Engineer: The target is a DksA/TraR C4-type zinc finger protein from Campylobacterota: MTKEEKETIRKKIEEDIETLKEQISTLEEKVKPISPDCSLGRLTRLEAMGEQHVNNKILDESKVRLTRLQNALLRIDKPMFGICIECEEEIGTGRMSVRPESVRCVECANNAQGV

The starting design is an 84-residue minibinder: GLKMRKLRRIMKVYRYYKKFLEENKEVDEITKRVYQIVKDLLKYVAEGDDKKIREALDEAKKYAKIDEVAKFTHDRLMRILYGQ

Folding the sequences together gives this model.
Amino acid sequence: MTKEEKETIRKKIEEDIETLKEQISTLEEKVKPISPDCSLGRLTRLEAMGEQHVNNKILDESKVRLTRLQNALLRIDKPMFGICIECEEEIGTGRMSVRPESVRCVECANNAQGV
Amino acid sequence: GLKMRKLRRIMKVYRYYKKFLEENKEVDEITKRVYQIVKDLLKYVAEGDDKKIREALDEAKKYAKIDEVAKFTHDRLMRILYGQ
């Protein structure tokens, strides 16, 4: 990984962190309990509860990714950044450019999903 | 055999740390200590000195509790030496 590629990846991490913080804040408002004082119909309430469940799931996944990005920012200026934790080969720069929080190469990540 | 594969994998970790230290003039103390631990592990594994291997890994584990990159390195060394 060149110094230029590393700085591009650093900028991506920082941008994705800020984007995720905004998304998390928005999602936290959407997952608040539905007010019982509203004259919602039974069907409208079921639809709102289903949407809340989906938003809770997205919120949880966003928080996990935010943590991974924050940890990547700590790793970028340390040894072993961009090296797969499973096979010990370099993670491709294409993967790092899209998912800079990656700690596994594409092949090793696919094997973990295949379990 | 298996010992030589472990040595080659630890040597890779050592080379990444060595290159990092050569490229950066100011390196934090934990990174310097972990570098030395990895360097010493090459010797201890080559000698088959299980006691010194354990002592070195125990020291790395102390840093792994307070530094994520030290944890990443400690976990990798454990996987090389005792894992799959």

Where do they meet?

Analyst: Mostly along target loops, where the nonpolar P79, M80, I83 and I85 lie between basic R75 and K78 and acidic E86, E88 and E89. The binder faces them chiefly with helices 1 and 4. Every structure and outcome here is a model's prediction, with no experiment behind it.

Engineer: With the start as the baseline, how does D28N/R79M do?

Analyst: It ranks worse. The binder's loop residue D28 gives up the charge that pairs with target K78, and R79 in helix 4 loses the group that hydrogen-bonds to the target's I85 backbone. The candidate has no reliable placement, and neither change can be blamed alone.

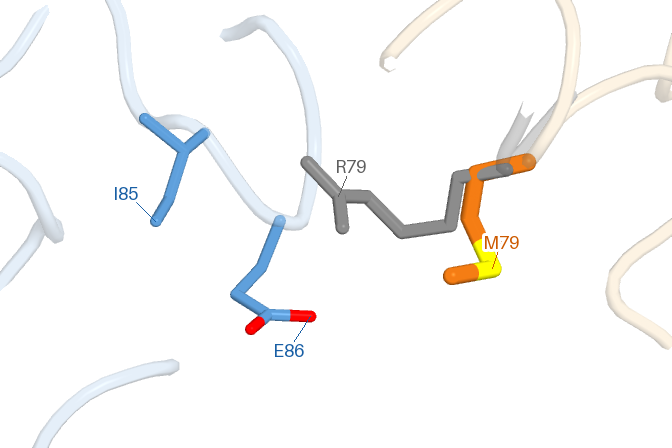
R79M near target I85 and E86, with the old side chain gray, the new one orange and target residues blue. Here and below, any dashes link polar atoms that lie close in one sampled model; some don't hold up in repeat predictions, and the text doesn't count them.

Engineer: What about V69E, in helix 4?

Analyst: That ranks far better and becomes the baseline. Valine only rests against target R75 and K78. Glutamate keeps both contacts, reaches P79 and M80, forms a salt bridge with R75 and hydrogen-bonds to the M80 backbone. Those polar bonds probably explain the gain. Elsewhere, binder E68 loses its bridge to R75, while binder T31 and R76 gain polar links to target K78 and E88, respectively.

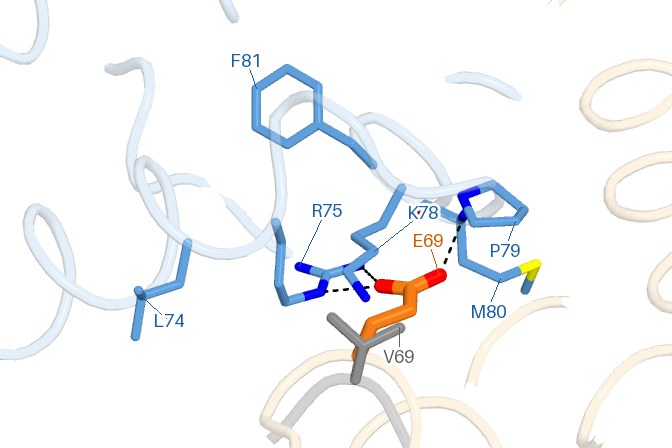
V69E with target L74, R75 and K78 through F81.

Engineer: And D28Y?

Analyst: Far worse. Tyrosine still touches target K78 but cannot replace aspartate's salt bridge, which suggests that charge matters here. Binder T31 also loses its hydrogen bond to that lysine.

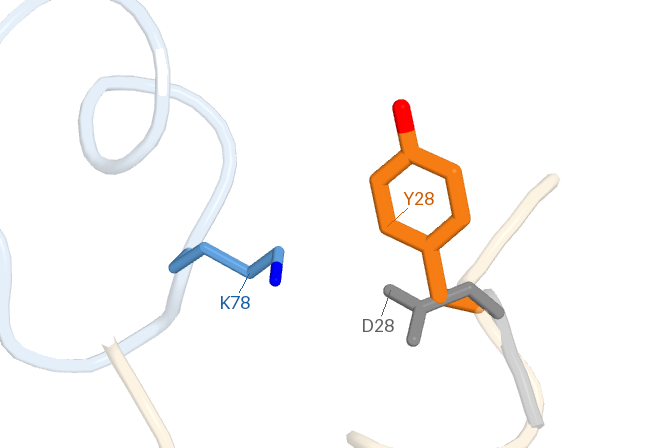
D28Y beside target K78.

Engineer: How does F20L fare, in helix 1?

Analyst: It ranks far worse. The baseline's ring lies across target D77, K78 and P79, and with leucine the binder cannot be placed with confidence. A branched side chain may cover this stretch less well than a flat ring.

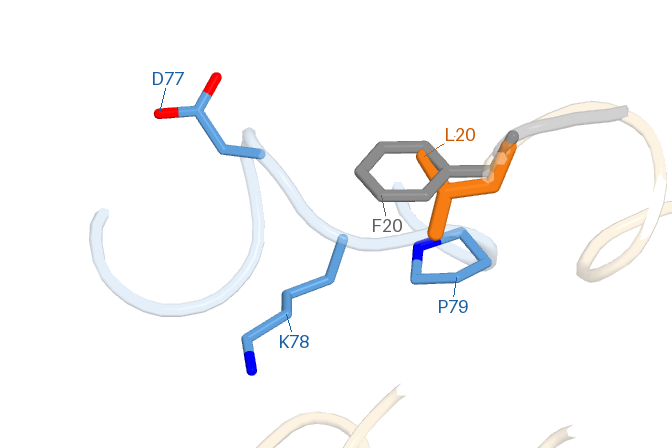
F20L laid onto the baseline's pose, with target D77, K78 and P79.

Engineer: What does E69R do?

Analyst: The candidate ranks far worse, and its position is uncertain. Arginine cannot accept the hydrogen bond from the target's M80 backbone, and would presumably repel target R75 and K78.

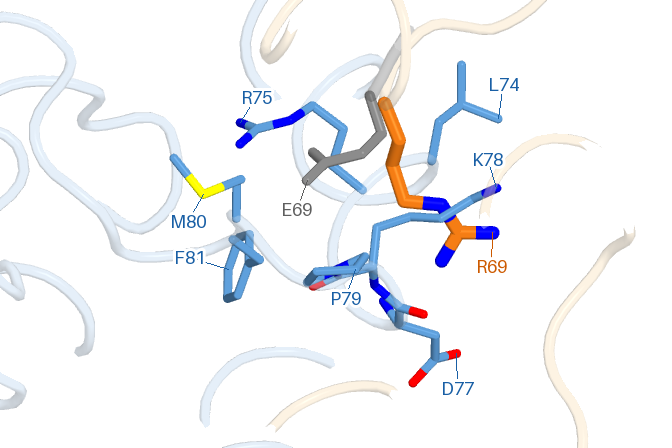
E69R overlaid on the baseline's pose, near target R75, K78 and M80.

Engineer: And F72Y, in helix 4?

Analyst: It ranks about level, so the baseline keeps phenylalanine. Both rings contact target R75, I85 and V103. Tyrosine drops the contact with target M80, and binder T31 loses its hydrogen bond, apparently at little net cost.

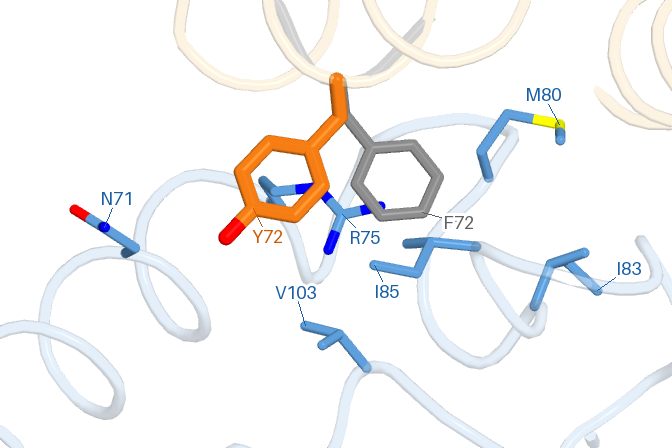
F72Y among target R75, M80, I85 and V103.

Engineer: What happens with F20N?

Analyst: It ranks far worse, with no dependable arrangement of the complex. Small, polar asparagine probably cannot supply the broad surface that phenylalanine offers target D77 through P79.

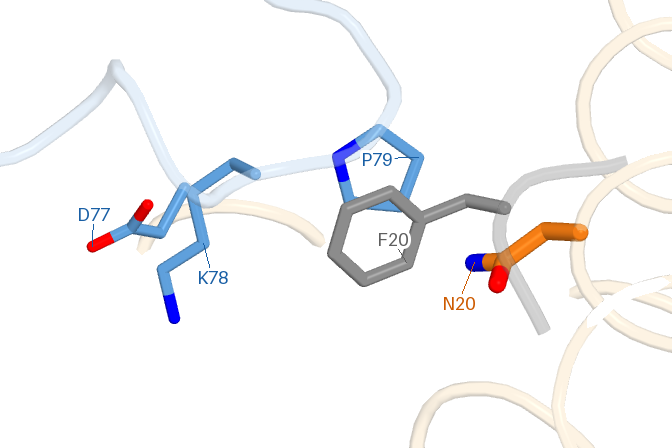
F20N beside target D77, K78 and P79.

Engineer: How about F20L/T31V?

Analyst: This pair ranks far worse and finds no clear placement. Binder T31, in helix 2, touches target P79 and hydrogen-bonds to K78, and valine lacks its hydroxyl. But F20L alone already does badly, so valine's share is unknown.

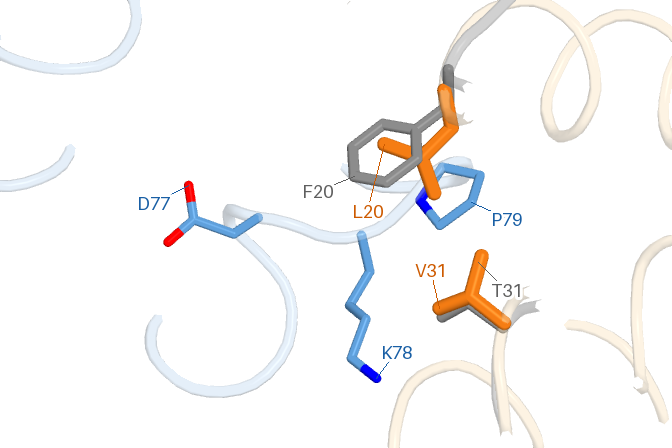
F20L/T31V superimposed on the baseline's pose, with target D77, K78 and P79.

Engineer: And V13F/Y17I, both in helix 1?

Analyst: Far worse, with the docking unresolved. In the baseline both residues contact target M80, and the tyrosine also meets P79. Crowding from the new phenylalanine or loss of the tyrosine ring could be responsible.

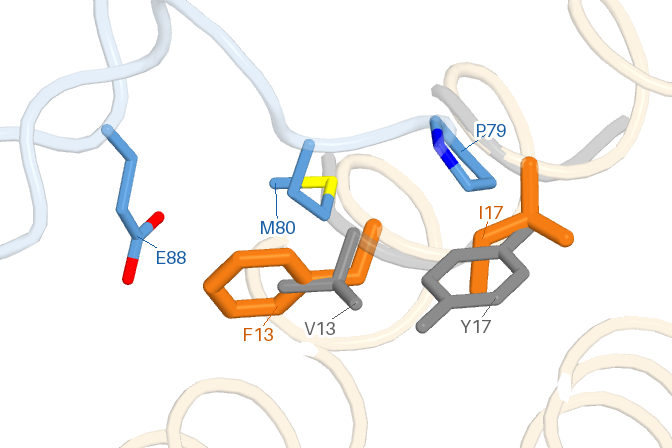
V13F/Y17I with target P79, M80 and E88.

Engineer: Where does R9Y/Y17L rank?

Analyst: Far worse than the baseline. It removes both the charge that binder R9 pairs with target E88 and the ring covering target P79 and M80. The new contacts are uncertain, and the effects cannot be separated.

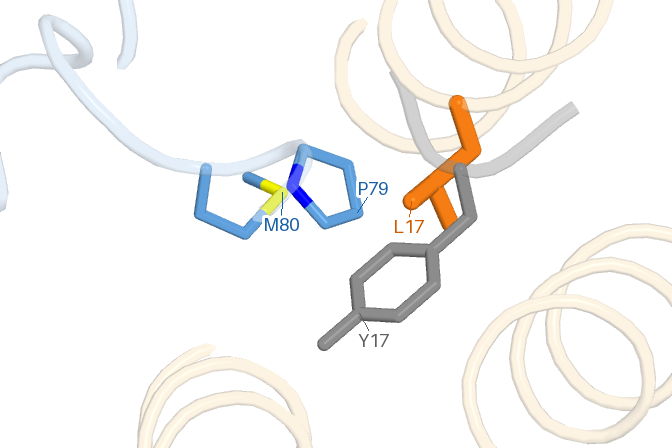
Y17L beside target P79 and M80.

Engineer: What about F20L/E68D?

Analyst: It ranks far worse and yields no trustworthy complex. Binder E68, in helix 4, lies against target N71, L74 and R75. The shorter aspartate might reach them less easily, though F20L could explain the whole drop.

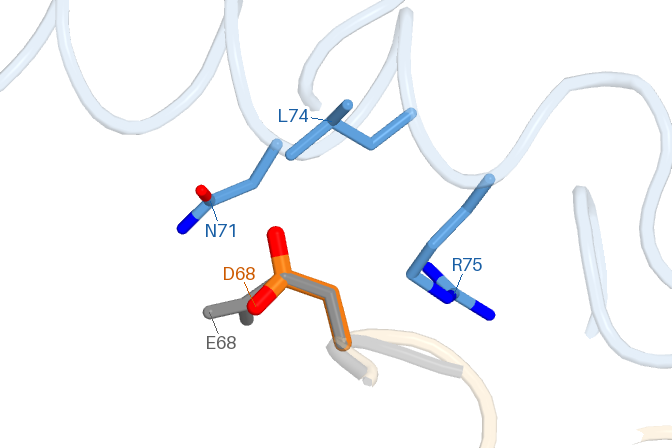
E68D laid onto the baseline's pose, with target N71, L74 and R75.

Engineer: And T73Y/R76I, both in helix 4?

Analyst: This candidate ranks better, and both changes carry forward. Arginine's salt bridge to target E88 and hydrogen bond to the I85 backbone give way to isoleucine's packing against M80, I85 and E88. Binder T73 only grazes target M80, and tyrosine there makes no lasting target contact. Nonpolar packing by the isoleucine may help, but neither change is tested alone.

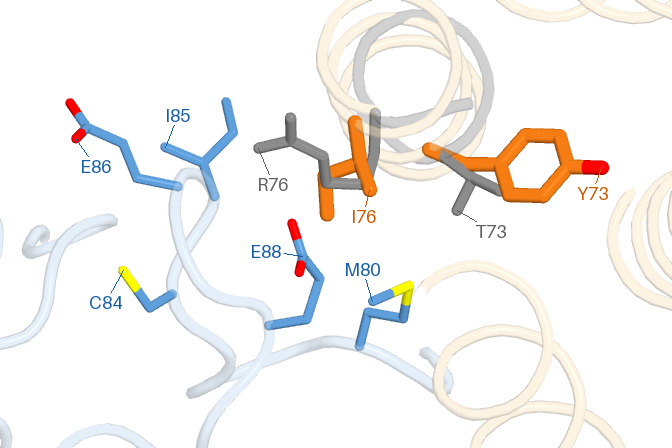
T73Y/R76I with target M80, I85 and E88.

Engineer: What does I76V do from there?

Analyst: It ranks better and becomes the baseline. Valine keeps target I85 and E88 but lets go of M80. Meanwhile binder R9 settles against target E88, and binder R79 against target I85. The smaller side chain may let these neighbours approach more closely.

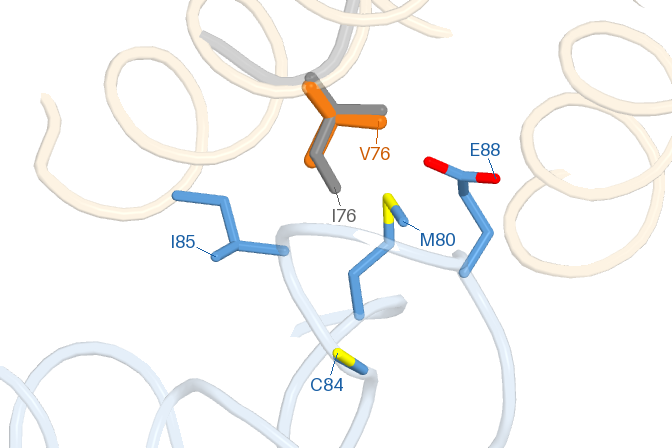
I76V near target M80, C84, I85 and E88.

Engineer: How does Y17V/F20M compare?

Analyst: It ranks far worse, without a convincing placement. Both binder rings around target P79 disappear, and short valine with flexible methionine seems unable to replace that surface.

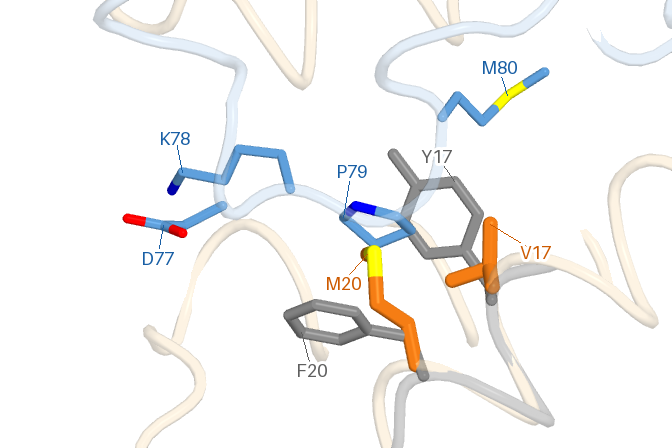
Y17V/F20M overlaid on the baseline's pose, with target D77 through M80.

Engineer: And R9L, in helix 1?

Analyst: Far worse. Leucine still touches target E88 but loses arginine's salt bridge to it and the hydrogen bond to the E86 backbone. Binder K12 gains a bond to the target's E88 backbone, apparently too little to compensate. This acidic patch seems to favor a positive partner.

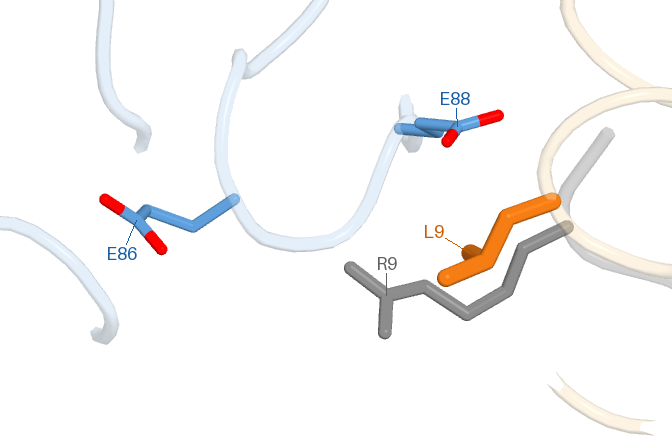
R9L beside target E86 and E88.

Engineer: What about E69M?

Analyst: That ranks far worse. Methionine contacts target L74, R75 and K78, but the R75 salt bridge and M80 backbone bond vanish, as does binder D67's bridge to target K78. With valine and arginine also trailing glutamate, the carboxylate appears to matter more than length.

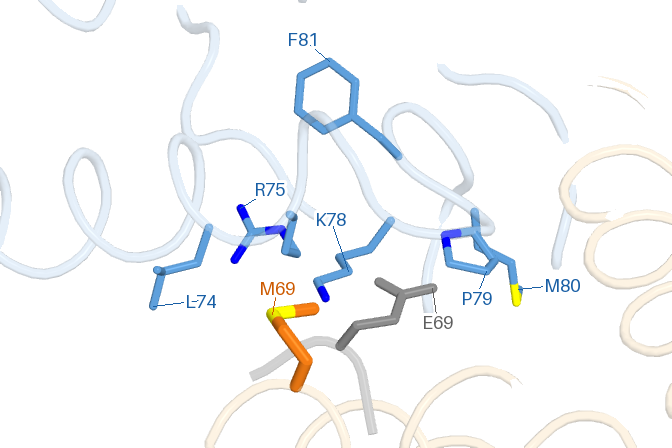
E69M with target L74, R75 and K78 through F81.

Engineer: Which design is best overall?

Analyst: The one carrying V69E/T73Y/R76V, which ranks far better than the start and has a confidently predicted interface: GLKMRKLRRIMKVYRYYKKFLEENKEVDEITKRVYQIVKDLLKYVAEGDDKKIREALDEAKKYAKIDEEAKFYHDVLMRILYGQ

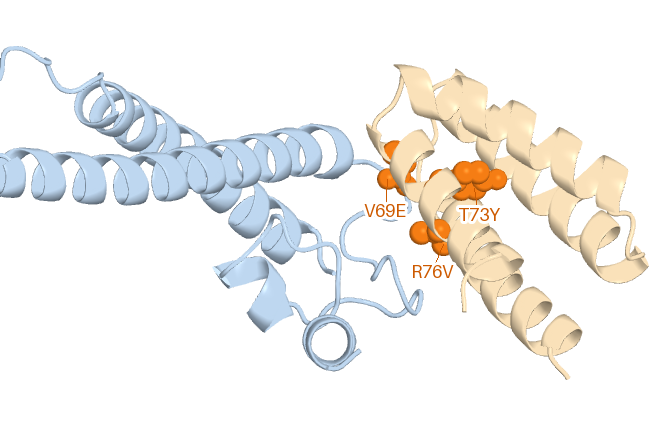
The final complex, with the target pale blue, the binder pale orange and the V69E/T73Y/R76V side chains as orange spheres.

Engineer: So what does this target want from a binder?

Analyst: The predictions favor a nonpolar centre flanked by complementary charges. In the centre, binder rings Y16, Y17, F20 and F72 cover target P79, M80, I83 and I85. The case for a ring is clearest at binder position 20, since Y17 changes only in pairs and Y16 is untested. Position 72 tolerates tyrosine, and compact valine does best at 76, alongside a Y73 whose own contribution is unknown.

On the target's basic side, they favor binder E69, engaging target R75 and the M80 backbone, and binder D28, pairing with target K78. On the acidic side, they favor binder R9 against target E86 and E88. For stronger predicted binding, avoid neutralizing or reversing those charges, or trading the binder's F20 ring for a smaller side chain.